User: Here is a nanobody designed against an ester cyclase from the Terrabacteria group. How does it sit?

Target: MSTSTNEAIYRRLIEEGFNQGNLAVCDEIVAAGALEHQRGGGGDGTEGAKNTIKYLRSVFADFHITIDELVAVGDKVWARQRGGGTNIGSFAGQPPTGKTAFIDVIDIARFENGKMVEHWGVADQLGMMQALGLMRSPAART

Starting nanobody: QVQLVESGGGLVQAGGSLRLSCAASGSVSSDNPMGWYRQAPGKQRELVAAILPDGSTIYADSVKGRFTLSRDNAKNTVYLQMNSLKPEDTAVYYCNVNALPTYWGQGTQVTVSS

A model of the two together, with the target as the first chain:
């Protein structure tokens, strides 16, 4: 079985960076000028990726991303994920709730020469607000 | 590097008390929340109690009023006083420093017999 180099690099960023808090992996994997398209993120480049990891882990203890599906095609990796943890920091300006929740995340990363150079992402932040009890659910989904 | 040394677990009868301690060695910022999590067999790890940089504490609803978390700032040590223990409190208890990276203790078994 073979896995593309880009898939292996992406999985390493998730596991070492996001799941373990090892910010140094961003220096290895994320280009200094990488373009970040996700709104509300930590910004462009290597420092943007580090800021995103720092933020998420300040809000959620035991922060974890589980990759449910991943496809590497051409210079891109597409991933369907779940992410979250226990809310111990301020989320959306609210005091910590102590509740544990996970939400859907869609990630797309473009690679050049073994480095991430561009990123798009969407996280279900409304779902997180609802799961943490910070707003009312419209209707329960079954 | 940070190492966490846990103590105080064991076997106790329902209604009894235990005091867990966790000493962090190495460089730990007061900006890093510290606390206790627990995991029973077949269940997800859950927060028990955490102390935040501003000194405030968060408790799981299931332990409020029975458990008290305190921190010795000079020693980077947290204590979990567990009173009125119930069989459902049986779990492996893990100390945690929420830093970058996050540090976890090895876990200490707490068993509450009925």
């Amino acid at each position: 079985m073979s896995t593309s180099t880009n898939e292996a690099i992406y999985r390493r960023l998730i596991e070492e960076g996001f799941n373990q808090g090892n910010l140094a992996v961003c220096d290895e994997i994320v280009a200094a000028g990488a373009l970040e398209h996700q709104r509300g993120g930590g910004g462009d480049g290597t420092e943007g990726a580090k800021n995103t990891i720092k933020y998420l882990r300040s809000v959620f203890a035991d922060f974890h991303i589980t990759i449910d599906e991943l496809v590497a095609v051409g210079d891109k990796v597409w991933a369907r994920q779940r992410g979250g943890g226990t809310n111990i920091g301020s989320f959306a300006g609210q005091p910590p709730t102590g509740k544990t929740a996970f939400i859907d995340v869609i990630d797309i990363a473009r690679f050049e020469n073994g480095k991430m150079v561009e990123h798009w992402g969407v996280a279900d932040q409304l779902g997180m607000m609802q799961a943490l009890g910070l707003m009312r659910s419209p209707a329960a989904r079954t | 590097q940070v190492q966490l040394v846990e103590s105080g677990g064991g076997l106790v009868q329902a209604g009894g008390s235990l005091r867990l301690s966790c000493a962090a060695s190495g460089s730990v910022s007061s900006d890093n929340p510290m606390g206790w999590y627990r995991q029973a067999p077949g269940k997800q790890r859950e927060l028990v109690a955490a102390i935040l940089p501003d000194g405030s504490t968060i408790y799981a609803d299931s332990v409020k009023g029975r458990f008290t978390l305190s921190r010795d700032n000079a020693k980077n040590t947290v204590y979990l006083q567990m009173n009125s223990l119930k069989p459902e409190d049986t779990a492996v208890y893990y100390c945690n420093v929420n830093a970058l990276p996050t540090y976890w203790g090895q876990g200490t078994q707490v068993t509450v017999s009925s």

Reply: With each chain numbered sequentially, the nanobody's CDR3 meets a target helix: Leu100 lies against Lys54 and Arg57, and Thr102 hydrogen-bonds to Arg57. Asn98 bonds to that arginine's backbone and touches Ala61 and Ile88. The nanobody's Pro33 and Ile58 rest on the target's Ile88 and Pro96, respectively. From the framework, Leu47 contacts the target's Thr86, while Arg45 forms a salt bridge with its Asp62, beside the nanobody's Trp104.

All structures and effects here are computed predictions of the interface, not measurements.

User: What does I58L do in CDR2, where Ile58 rests on the target's Pro96?

Reply: Predicted binding is stronger, and this mutant becomes the parent sequence. Leu58 keeps Pro96 and also reaches the target's Ile88, although the nanobody's Asn98 loses that contact. Leucine branches farther from the backbone, which probably helps it reach across these nonpolar loop residues.

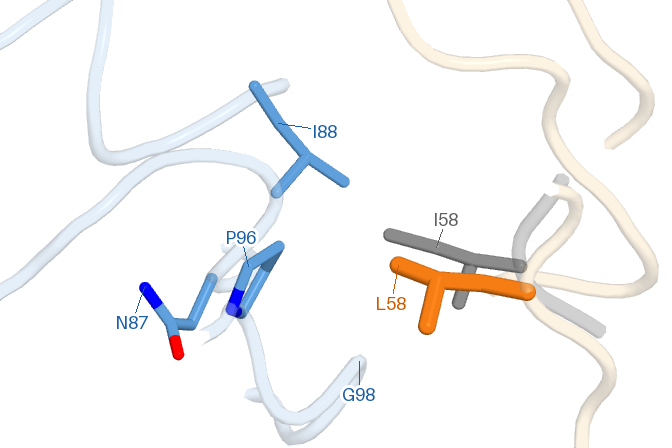
I58L near the target's Ile88 and Pro96, with the old side chain gray, the new one orange and target residues blue. In every panel, a dashed line is a polar contact in that particular model; the text follows the consensus of the predictions, so the two can differ.

User: Thr102 hydrogen-bonds to the target's Arg57. What about T102Q?

Reply: The mutant is predicted to bind more weakly. Gln102 only brushes the target's Arg57, Ala61, Asp62 and Phe63. The nanobody's Asn98 regains Ile88, but that apparently cannot make up for the lost hydrogen bond.

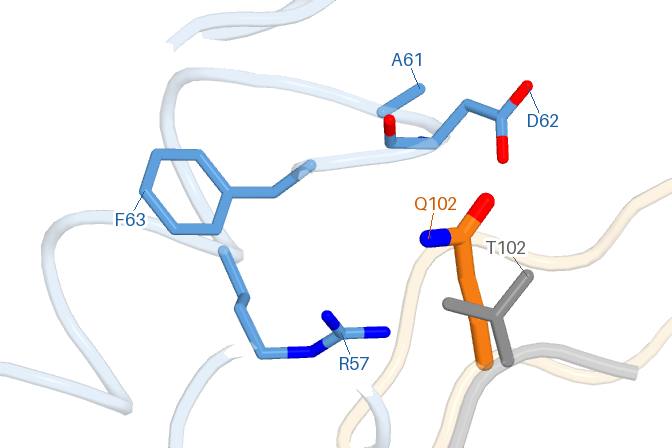
T102Q with the target's Arg57, Ala61, Asp62 and Phe63.

User: And L52I? Leu52, in CDR2, just grazes the target's Ile88 and Pro96.

Reply: Predicted binding is essentially unchanged, so the parent sequence keeps leucine. Ile52 settles against Pro96, suggesting that either similarly sized side chain fits.

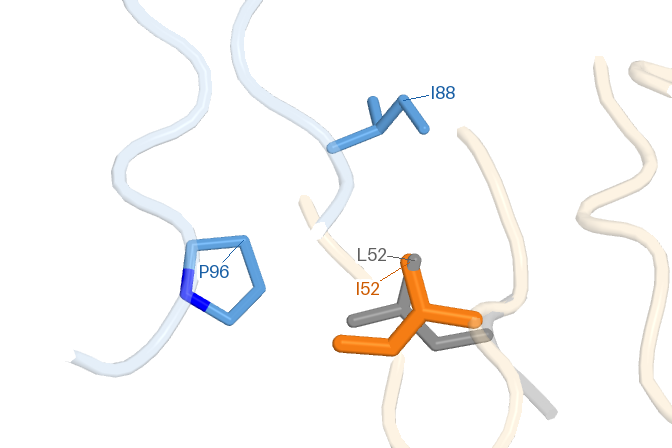
L52I beside the target's Ile88 and Pro96.

User: What if T102D replaces the threonine bonded to the target's Arg57?

Reply: That is predicted to stabilize the complex, and it joins I58L in the parent sequence. Asp102 forms a salt bridge with Arg57, and the nanobody's Leu52 now leans on the target's Ile88. A short, negatively charged side chain likely suits the arginine better than a neutral hydroxyl does.

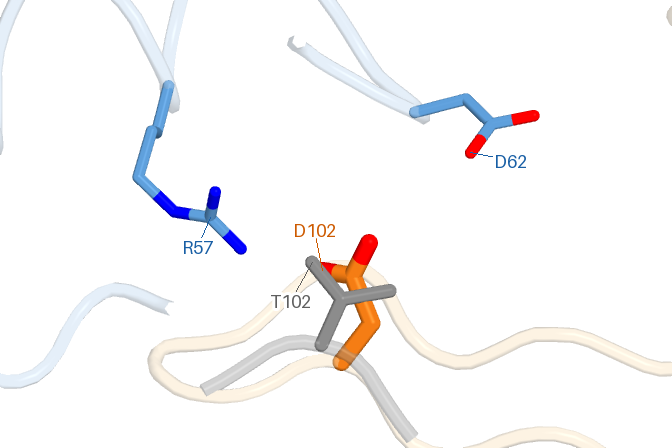
T102D with the target's Arg57 and Asp62.

User: How does D102R fare, changing the partner in that salt bridge?

Reply: Predicted binding is far weaker, and no reliable arrangement of the complex emerges. The mutation removes the negative charge and probably sets a long, positive side chain against the target's equally positive Arg57.

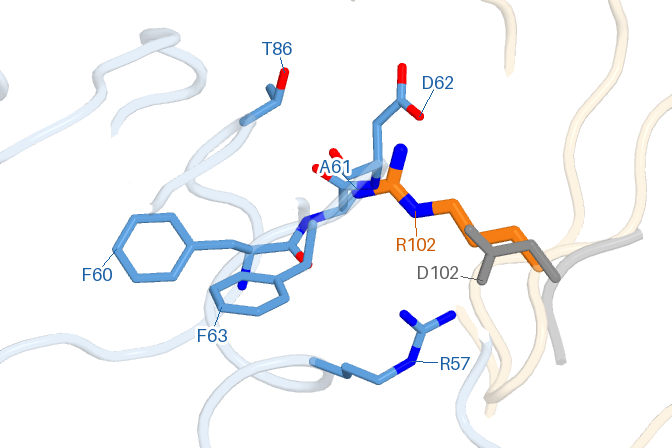
D102R laid onto the parent sequence's pose, near the target's Arg57, Ala61 and Asp62.

User: Leu100 lies against the target's Lys54 and Arg57. What happens with L100E?

Reply: This mutant is predicted to bind much more weakly, with its placement uncertain. Glutamate might seem a match for those positive residues, but lysine and arginine also have long hydrocarbon stems. The position may need nonpolar contact more than an opposite charge.

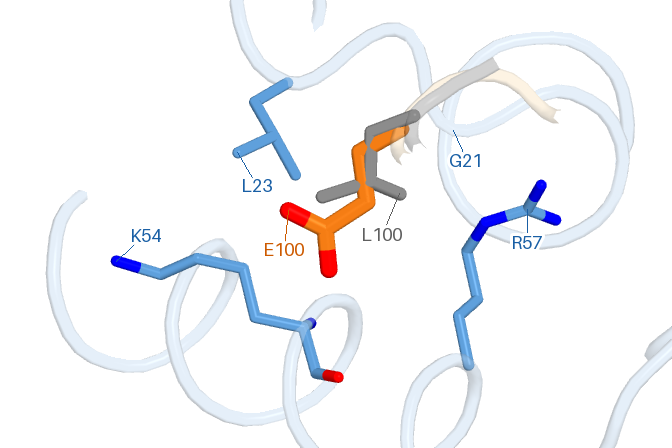
L100E with the target's Gly21, Leu23, Lys54 and Arg57.

User: Next is L52W, with Leu52 now resting on the target's Ile88 and Pro96.

Reply: It is predicted to destabilize the complex severely. There is no trustworthy structure to inspect, but tryptophan's double ring may be too bulky for the space.

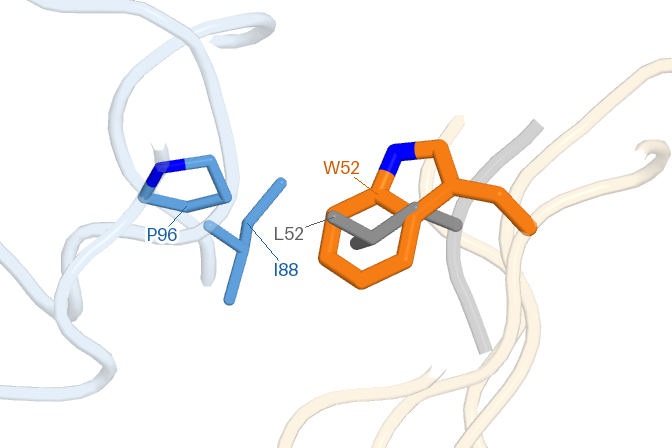
L52W beside the target's Ile88 and Pro96.

User: Ala99, in CDR3, makes only glancing contact with the target's Arg57. What does A99P do?

Reply: Predicted binding is much weaker. Pro99 still skims Arg57, so the contacts don't explain the drop. Proline restricts the backbone and lacks an amide hydrogen, which might disturb the loop.

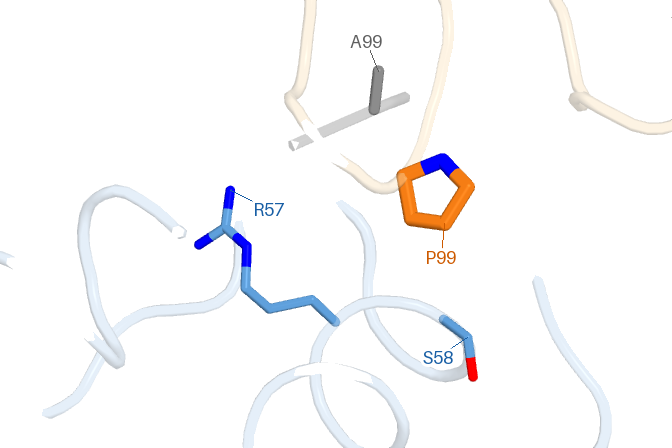
A99P near the target's Arg57 and Ser58.

User: Leu58 spans the target's Ile88 and Pro96. How about L58V?

Reply: The mutant is predicted to bind far more weakly. Val58 retains Pro96 but loses Ile88. It is probably too short to fill this spot, since even the original isoleucine has an extra carbon.

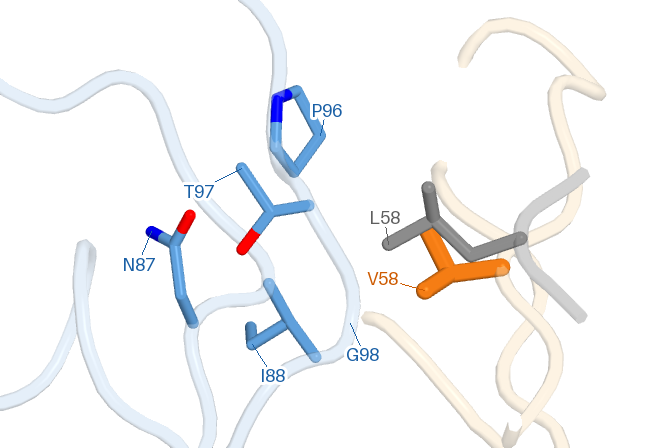
L58V with the target's Asn87, Ile88, Pro96 and Gly98.

User: What about L52F, at the other leucine touching the target's Ile88 and Pro96?

Reply: Here predicted binding is weaker. Phe52 keeps both contacts, while the target's Ala61 trades the nanobody's Asn98 for its Tyr37. The ring may nudge the interface out of place, though the contacts give no clear cause.

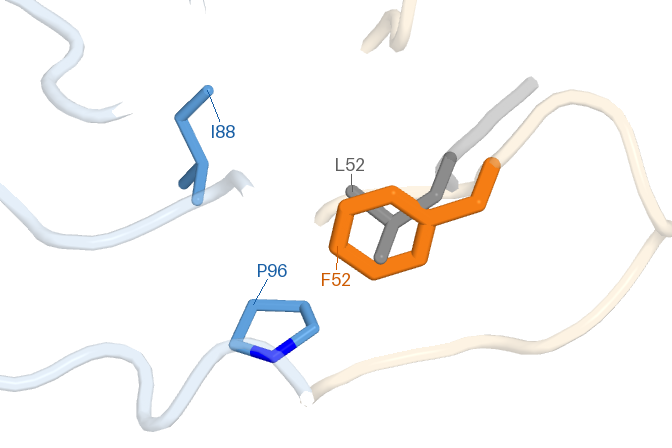
L52F beside the target's Ile88 and Pro96.

User: And L100V, replacing the leucine that lies along the target's Lys54 and Arg57?

Reply: This mutant is predicted to bind much more tightly and becomes the parent sequence. Val100 keeps Arg57 and exchanges Lys54 for the target's Gly21 and Leu23. The nanobody's Tyr37 also gains contact with the target's Ala61. A compact nonpolar side chain seems to let CDR3 nestle more closely.

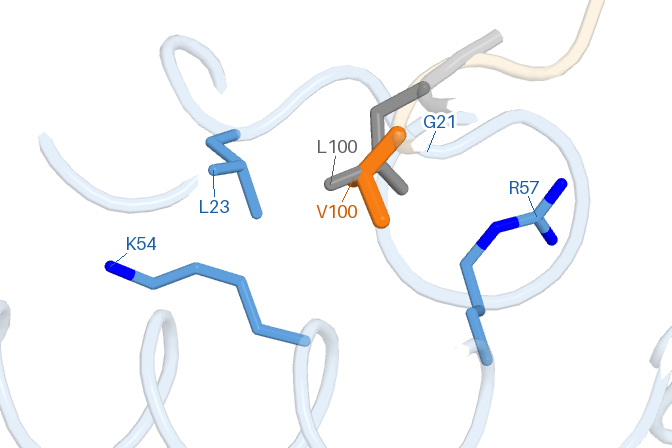
L100V with the target's Gly21, Leu23, Lys54 and Arg57.

User: In this parent sequence, Leu58 rests on the target's Ile88. What does going back with L58I do?

Reply: It is predicted to destabilize the complex. Ile58 touches Pro96 instead of Ile88, supporting the idea that leucine's reach to Ile88 is what matters.

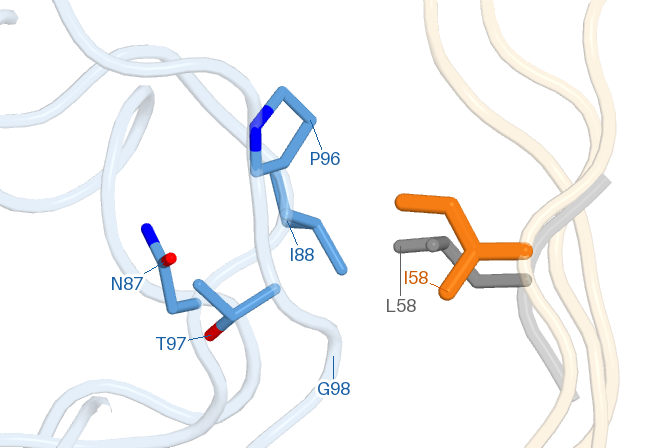
L58I with the target's Asn87, Ile88, Pro96 and Gly98.

User: Asn98 hydrogen-bonds to the backbone of the target's Arg57 and touches Ala61. What about N98T?

Reply: Predicted binding is weaker. Thr98 contacts Ala61 and Ile88, and the nanobody's Val100 picks up the target's Lys54, but the backbone bond is gone. Threonine is probably too short to make it, and the added contacts apparently don't compensate.

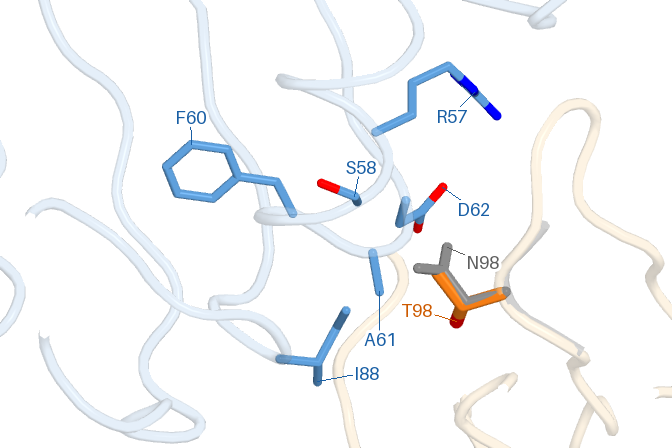
N98T with the target's Arg57, Ala61 and Ile88.

User: How does L58D fare, given Leu58's contact with the target's Ile88?

Reply: The mutant is predicted to bind far more weakly and cannot be placed with confidence. Aspartate branches like leucine, but burying its charge against a nonpolar patch is likely costly.

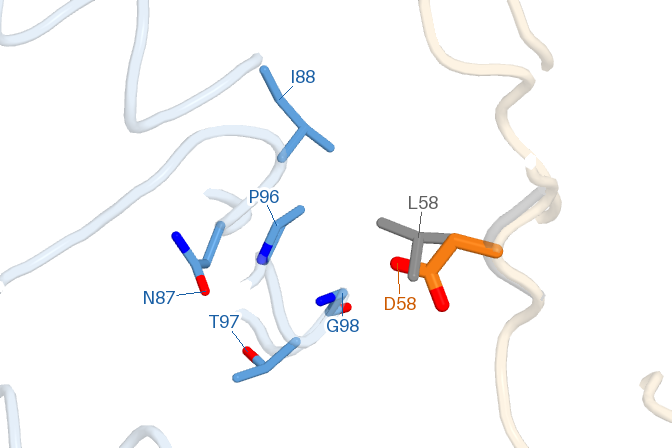
L58D laid onto the parent sequence's pose, near the target's Ile88 and Pro96.

User: Asp102 forms the salt bridge to the target's Arg57. What happens with D102G?

Reply: Predicted binding is much weaker, and the binding geometry is unresolved. Glycine offers the arginine no side chain and may also loosen CDR3. With the earlier D102R result, this suggests that keeping a partner for Arg57 matters beyond simply avoiding repulsion.

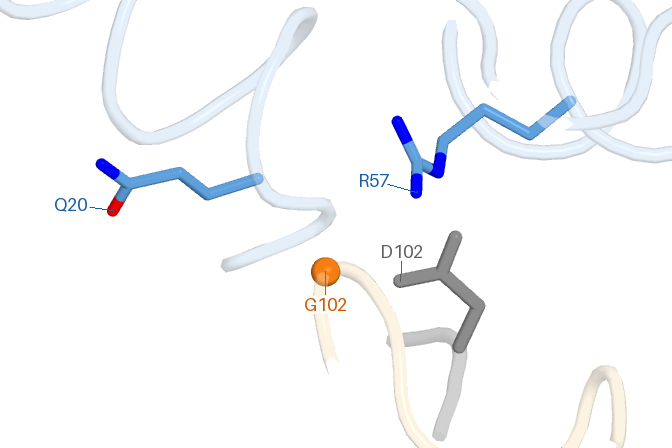
D102G laid onto the parent sequence's pose, with the target's Gln20 and Arg57.

User: Ala99 still grazes the target's Arg57. What does A99P do with Val100 next door?

Reply: Again it is predicted to destabilize the complex greatly, this time leaving no dependable model of how the chains meet. Proline fares poorly beside both leucine and valine, which points to a backbone problem.

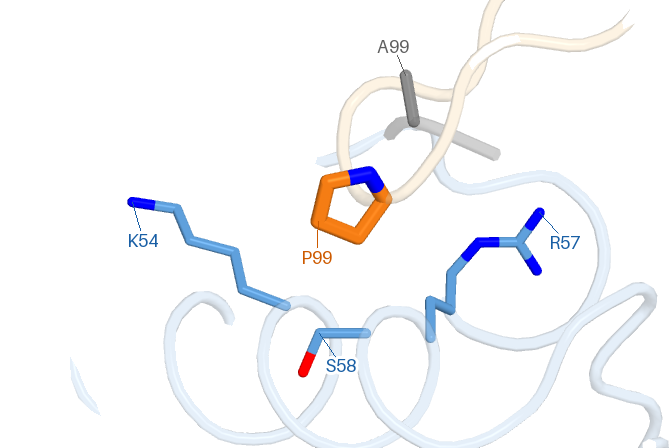
A99P near the target's Lys54, Arg57 and Ser58.

User: Which design comes out best overall?

Reply: The one carrying I58L, T102D and L100V. It is predicted to bind much more tightly than the starting nanobody, with a confidently modelled interface.

Final nanobody: QVQLVESGGGLVQAGGSLRLSCAASGSVSSDNPMGWYRQAPGKQRELVAAILPDGSTLYADSVKGRFTLSRDNAKNTVYLQMNSLKPEDTAVYYCNVNAVPDYWGQGTQVTVSS

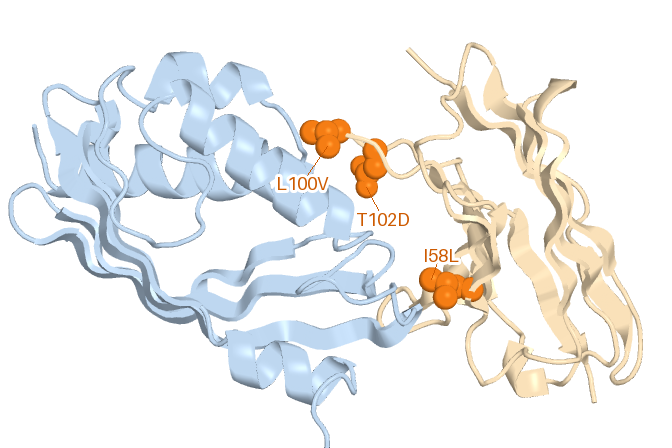
The whole final complex, with the target pale blue, the nanobody pale orange and the side chains that differ from the start as orange spheres.

User: So what does this target want from a binder?

Reply: The predictions favor a CDR3 built around the target's Arg57: Asp102 for its charge, Asn98 for its backbone, and a compact, nonpolar Val100 that also meets the target's Gly21 and Leu23. In CDR2, they favor leucine at 58 to reach the target's Ile88, and a medium aliphatic side chain at 52 against its Pro96.

The framework adds modelled contacts that no mutation tests: Arg45 and Trp104 with the target's Asp62, Tyr37 with Ala61 and Thr86, and Leu47 with Thr86 and Gly98.

In the binder, the predictions argue against acidic residues at 58 or 100, valine or isoleucine at 58, aromatic rings at 52, proline at 99, and changes at 98 or 102 that give up the polar bonds to the target's Arg57.